Mutating a nanobody against a YdhG-like protein

The target is a YdhG-like domain-containing protein from Thermosyntropha.

Target sequence: MDLSRLLAQKHLYSEERLVEECHTLISRLYPGLAVRWAKIYGKRWAFIKGNQEGLSLHAEKYQLSPHIGIILDNPEAISPEDKKELLAALKECFNHGTG

Starting nanobody, numbered sequentially along the chain: QVQLQESGGGLVAAGGSLRLSCAASGNISDISLFGWYRQAPGKERELVASIFGRIFTNYADSVKGRFTISRDNAKNTVYLAMASLKPEDTAVYYCAATSLKEFRATSENPESWAYWGQGTQVTVSS

Structure prediction before any mutation:
Amino acid sequence: MDLSRLLAQKHLYSEERLVEECHTLISRLYPGLAVRWAKIYGKRWAFIKGNQEGLSLHAEKYQLSPHIGIILDNPEAISPEDKKELLAALKECFNHGTG
Amino acid sequence: QVQLQESGGGLVAAGGSLRLSCAASGNISDISLFGWYRQAPGKERELVASIFGRIFTNYADSVKGRFTISRDNAKNTVYLAMASLKPEDTAVYYCAATSLKEFRATSENPESWAYWGQGTQVTVSS
């Protein structure tokens, strides 16, 4: 599924389905980027998807919504400019601007 | 109002390459999704490629690995680089654009796109 379709239809998907679709999209666009997903409980991040093999000391963690975080285990595999755009789009997928 | 102007079409031998351009002008600040469609004689328009933002590309299976969509935000121009062209690629190519909030269906549905160019002919000789 492409991003434009996902964004247009995001209200039709469960949070779990959004994670699955976004993970597939990232794997297609950046096959060398090692990505994990977590559910956020206060300060604790509980792993829900991705490969934990070969965890990096330089992993980057980004909160996408109150409940969902993404972990980039090899952040050097994506340029800073592309990373900024990717994270903004992912935040859009998980956040609808609600208070 | 948004205006789209295609250029770069023409006649090319099979196996050749061509680059189409789509220059966008007007009230384009909210335009985030661009696409290329093509229509061969007697056929319906089909989505060839789309780009959301700068990095989120998608391609029809028939053109994957041969065509590349890209965007130059400074010039407000979207490109379709076409390589390894086949006679089956012969068509009128149309640029399309829309904002995400005007986008009501999949990017594959022509009715989802608010703005269209006039088209540019690509003819691939055998």

Binding was never measured, and every structure and outcome described here is a computed prediction.

For F52R/I55F/F56W, predicted binding is far lower than for the starting nanobody, our first reference. All three positions lie in CDR2. In the reference, F52 rests on target L3 and L7, I55 on target Y30, D82, E85 and L86, and F56 on target L3, L25, L29, L86 and A89. The mutant has no reliable pose, perhaps because this largely nonpolar surface cannot accept a charge and larger rings together.

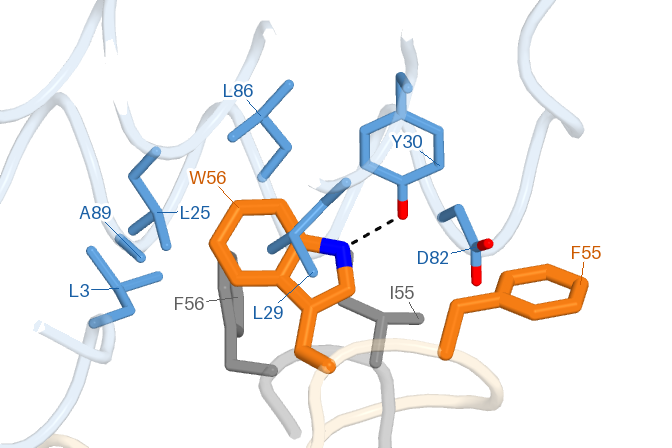
F56W and I55F near target L3, L29, Y30 and L86, with old side chains gray, new ones orange and target residues blue. Only one of the repeated predictions is pictured each time, with dashes for its possible hydrogen bonds; some don't hold up in repeat predictions, and the text doesn't count them.

The thing to know about G53E is that it greatly weakens the predicted interaction. The nanobody's G53, in CDR2, only grazes target E85, and with glutamate here the model finds no convincing placement. Repulsion between neighboring carboxylates is a plausible cause, although glycine's backbone freedom is also lost.

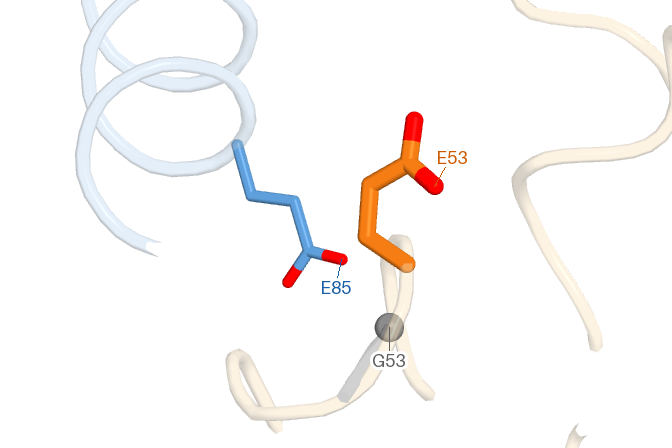
G53E beside target E85.

Modelled binding after I55T/F56V/F103L is sharply reduced. The mutant cannot be placed with confidence. Threonine and valine offer less nonpolar surface to the target's leucines than I55 and F56 did, which may be the reason. The CDR3 mutation replaces a ring that lay against target S4, and its share cannot be separated.

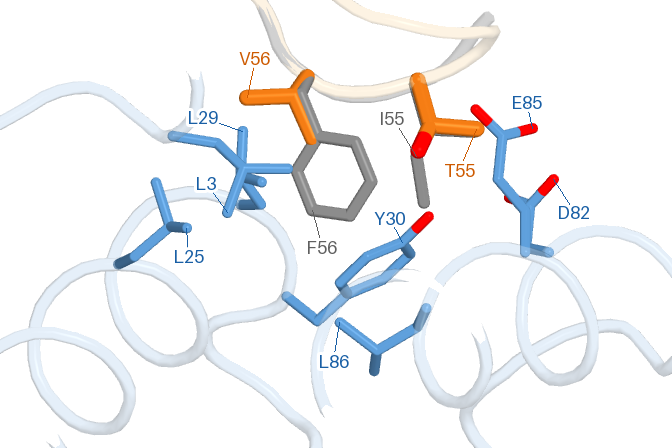
F56V and I55T, overlaid on the reference pose, near target L3, L25, L29, Y30 and L86.

F56G/N58E/F103S is expected to weaken binding severely. Again no dependable pose emerges. Glycine removes the ring that lay among the target's leucines, and serine removes the one on target S4. In CDR2, glutamate puts a negative charge where N58 touched the acidic target D2. Any of these could contribute.

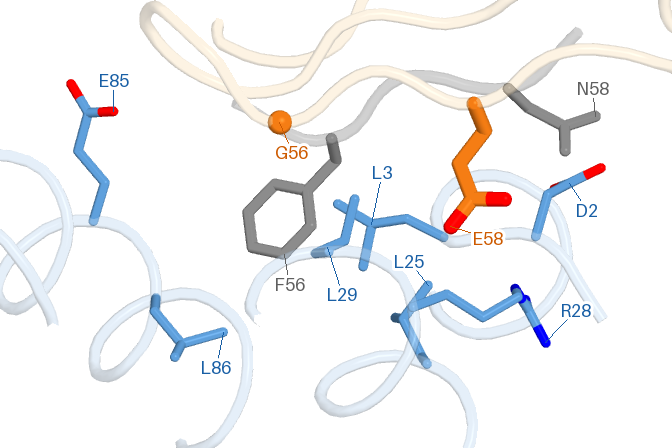
F56G and N58E near target D2, L3, L25, R28, L29 and L86.

Under L33F/F52G/S107F, predicted binding is much worse. In the reference, L33 of CDR1 meets target S4, F52 covers target L3 and L7, and S107 of CDR3 hydrogen-bonds to target D2. The mutant's placement is uncertain, but it plausibly suffers from a gap at 52 and from a bulky ring replacing the serine hydroxyl.

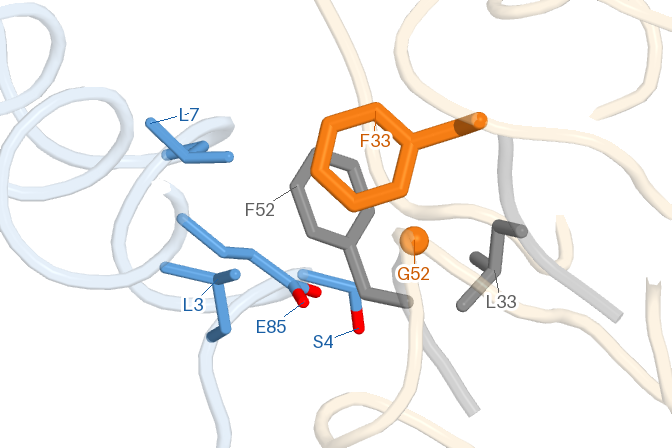
F52G and L33F near target L3, S4, L7 and E85.

For G53R, predicted binding is higher. Where glycine merely brushed target E85, arginine reaches target E92 and forms a salt bridge. The nanobody's F52 and L100 gain contact with target S4, while F103 loses its packing there and R54 lets go of target E81. Set beside G53E, this suggests that charge matters more than glycine's flexibility at this acidic spot. The mutant becomes the reference.

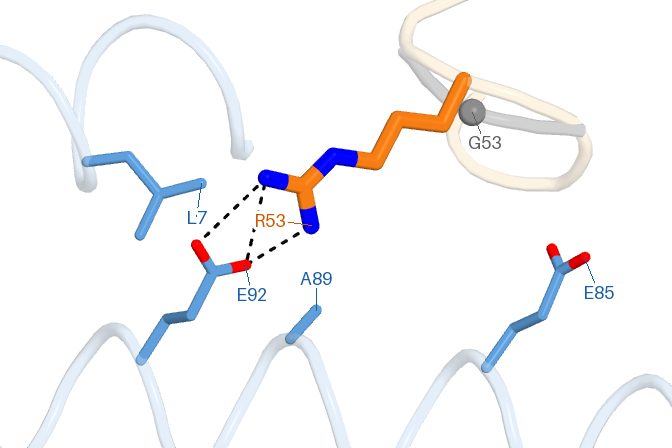
G53R with target L7, E85, A89 and E92.

The thing to know about F103L/A105G/T106G is that it strengthens the modelled interaction. Within CDR3, L103 settles against target S4, which F103 was by now hardly reaching. G105 comes lightly against target Q9, G106 stays at the fringe of target R5, and the nanobody's S107 regains its hydrogen bond to target D2. Smaller residues may let the loop seat more comfortably, though no one mutation can be credited. All three join G53R in the reference.

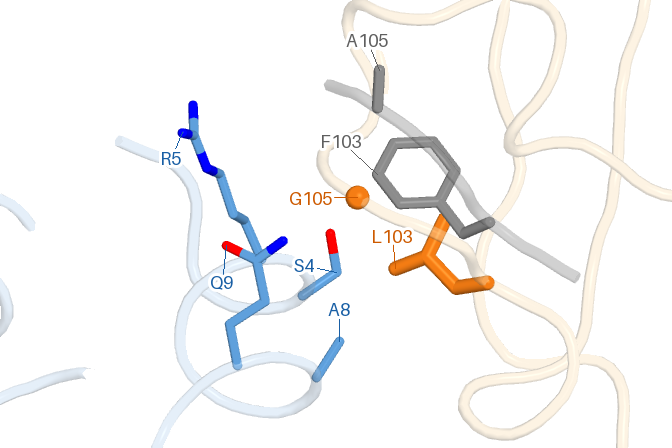
F103L and A105G near target S4, R5, A8 and Q9.

Predicted binding after I28T is essentially unchanged. Neither isoleucine nor threonine at this CDR1 position makes lasting contact with the target, so the added hydroxyl has no evident partner there. The mutation is not kept.

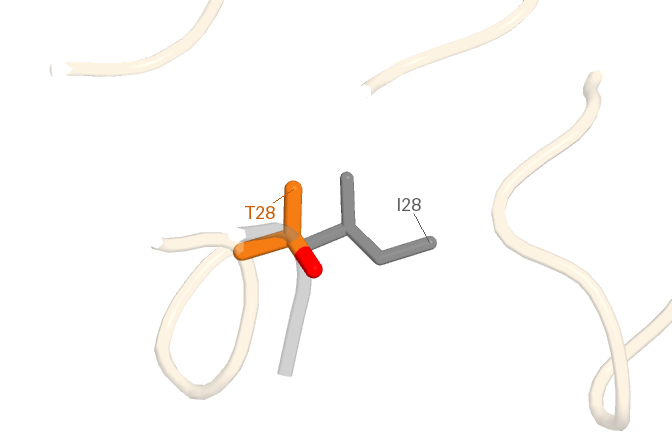
I28T, with no target residue close enough to draw.

F52L/I55V/N58K is expected to weaken binding greatly. L52 keeps target L3 and S4 but no longer reaches L7. V55 loses target Y30 and L86, along with the backbone hydrogen bond to E85. Nearby, the nanobody's F56 leaves target L25, and R54 loses its bridge to target D82. New salt bridges from K58 to target D2 and from R53 to target E85 apparently cannot make up for the looser packing.

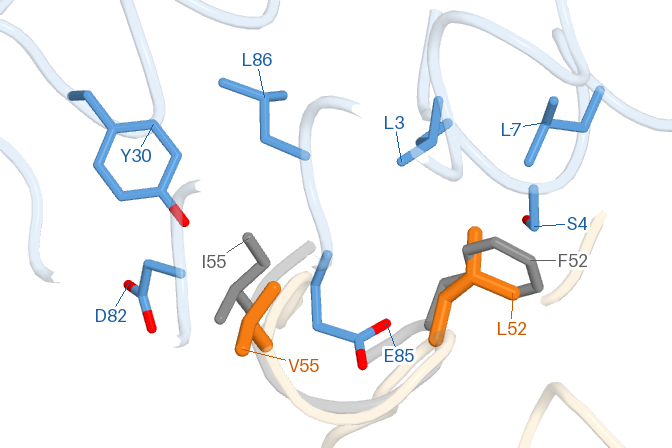
I55V and F52L near target L3, L7, Y30, E85 and L86.

Under L33F/R53G/G106T, computed binding is worse. F33 extends from target S4 to L7, and T106 lies against target R5, but glycine at 53 gives up the salt bridge to target E92. The nanobody's F52 also shifts from target S4 and L7 toward A89. The lost bridge is a likely contributor, since G53R alone was favorable.

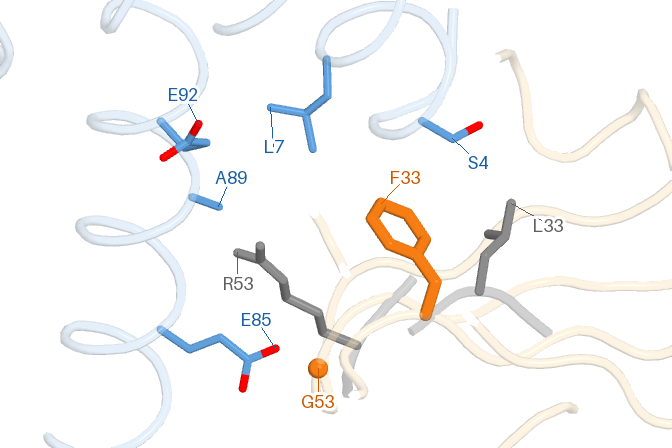
L33F and R53G near target S4, L7, E85, A89 and E92.

For I55K/L100Y/L103S, predicted binding is far lower. No credible pose remains. Lysine might seem suited to target D82 and E85, but I55 also rests on target Y30 and L86, where a charge is probably unwelcome. The CDR3 mutations alter leucines that touched target S4 and, for L100, L7, so the cause may be shared.

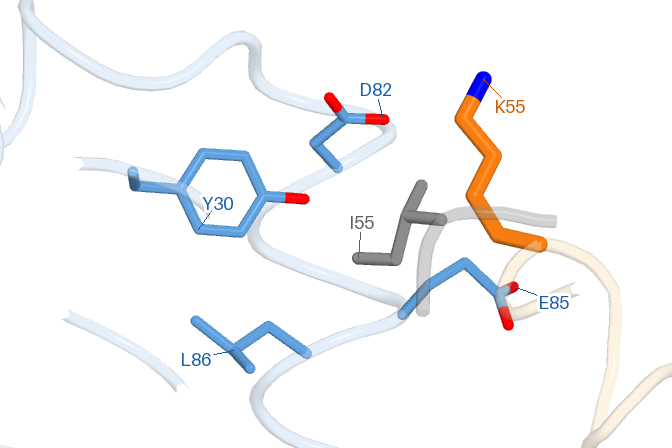
I55K among target Y30, D82, E85 and L86.

The thing to know about R54A is that it greatly weakens the predicted interaction. R54, in CDR2, forms salt bridges with target D82 and E85, whereas alanine scarcely reaches E85. The neighboring I55 loses target Y30 and its backbone hydrogen bond to E85, and new contacts from the nanobody's S32 and F52 to target E92 do not compensate. This single mutation suggests that the arginine both pairs with the acids and holds the loop in position.

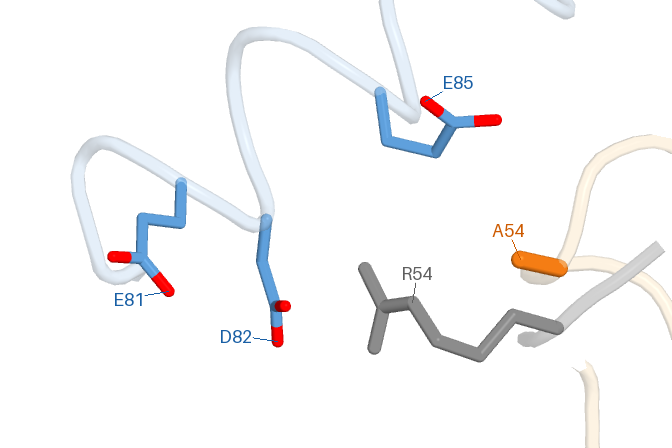
R54A beside target E81, D82 and E85.

Modelled binding after L103V/S107A/W113Y is improved. V103 lies on target A8, where leucine lay on S4. A107 lacks the serine hydroxyl, but sits against target D2 and makes a backbone hydrogen bond with it. The nanobody's R104 gains a backbone hydrogen bond to target Q9. Position 113 stays clear of the target with either ring. A closer fit of CDR3 may explain the gain, and all three mutations pass into the reference.

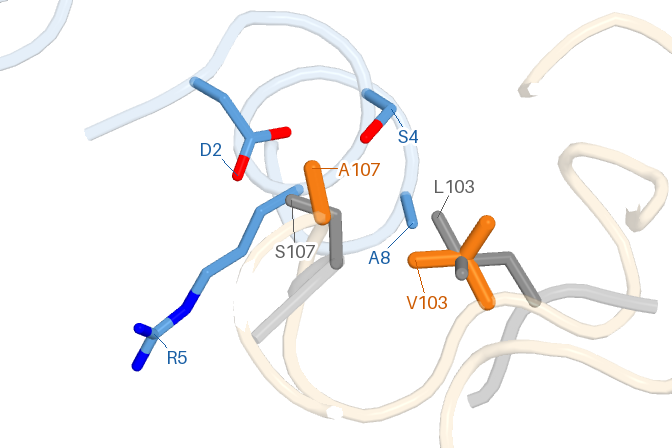
L103V and S107A near target D2, S4, R5 and A8.

L33K/F52P/G106R is expected to weaken binding drastically. The model cannot settle on a pose. Proline removes the ring covering target L3, S4 and L7 and may distort CDR2. Lysine brings a charge to where L33 met target S4, and R106 could be repelled by target R5.

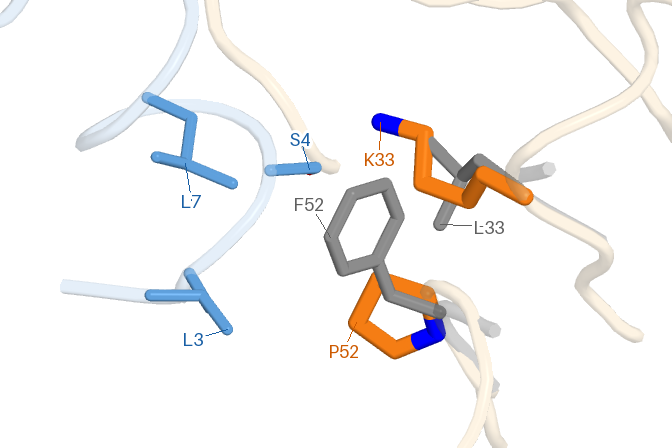
F52P and L33K, overlaid on the reference pose, near target L3, S4 and L7.

Under I55H/F56I/A107D, predicted binding is much worse. H55 touches target E81 and E85 but leaves Y30, D82 and L86. I56 keeps target L3 and L86 but loses L25, L29 and A89, and the nanobody's R54 loses its salt bridges. D107 retains the backbone hydrogen bond to target D2 while setting like charges side by side. Poorer nonpolar fit and repulsion may both count.

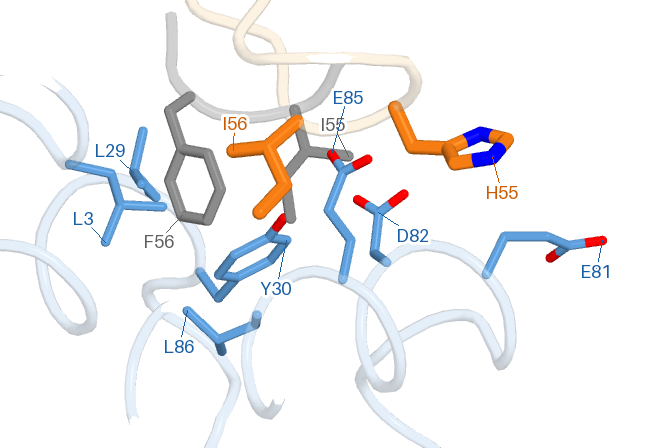
F56I and I55H near target L3, L29, Y30, E81, E85 and L86.

For F52Q/R104H/G106E, predicted binding is lower. Q52 hydrogen-bonds to the backbone of target S4 but loses L7, and the nanobody's L33 and L100 also lose packing along this helix. H104 lacks the backbone hydrogen bond to target Q9. E106 gains a salt bridge to target R5 and a hydrogen bond to Q9, yet these polar gains seem too small to repay the losses.

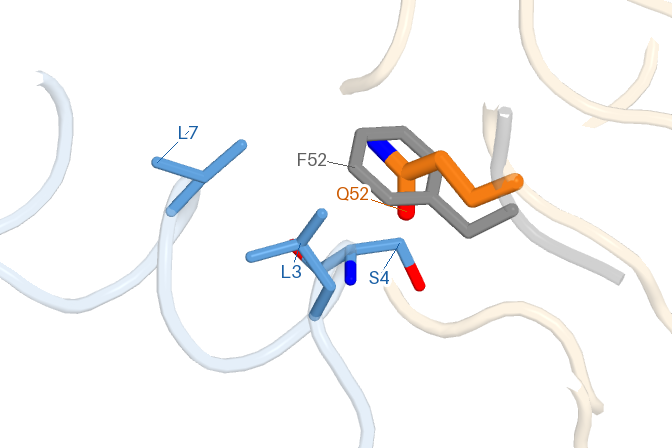
F52Q beside target L3, S4 and L7.

The best design carries G53R/F103V/A105G/T106G/S107A/W113Y. It has a confidently modelled interface and is predicted to bind far better than the starting nanobody.

Its sequence: QVQLQESGGGLVAAGGSLRLSCAASGNISDISLFGWYRQAPGKERELVASIFRRIFTNYADSVKGRFTISRDNAKNTVYLAMASLKPEDTAVYYCAATSLKEVRGGAENPESYAYWGQGTQVTVSS

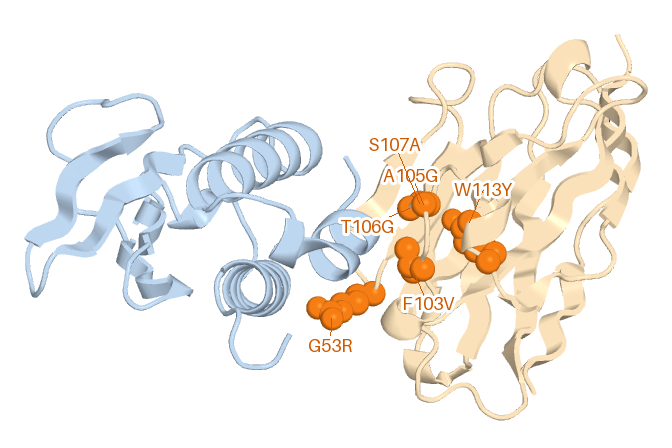
The final complex, with the target pale blue, the nanobody pale orange and side chains that differ from the start as orange spheres.

The predictions favor a nonpolar core in CDR2: nanobody F52 over target L3 and L7, I55 against target Y30 and L86, and F56 among the target's leucines and A89. Every mutant that replaces one of them fares worse, though always with other mutations present. The most direct evidence concerns charge, with arginine favored at nanobody 53, facing target E92, and at 54, facing target D82 and E85.

Along the target's N-terminal end, the predictions favor keeping nanobody L33 and L100 against target S4 and, for L100, L7 and A8. They also favor, as a group, compact CDR3 residues: valine at 103, glycine at 105 and 106, and alanine at 107, with backbone hydrogen bonds from 104 to target Q9 and from 107 to target D2. They argue against an acid at 53, against losing R54, and against trading the core's close packing for new polar contacts.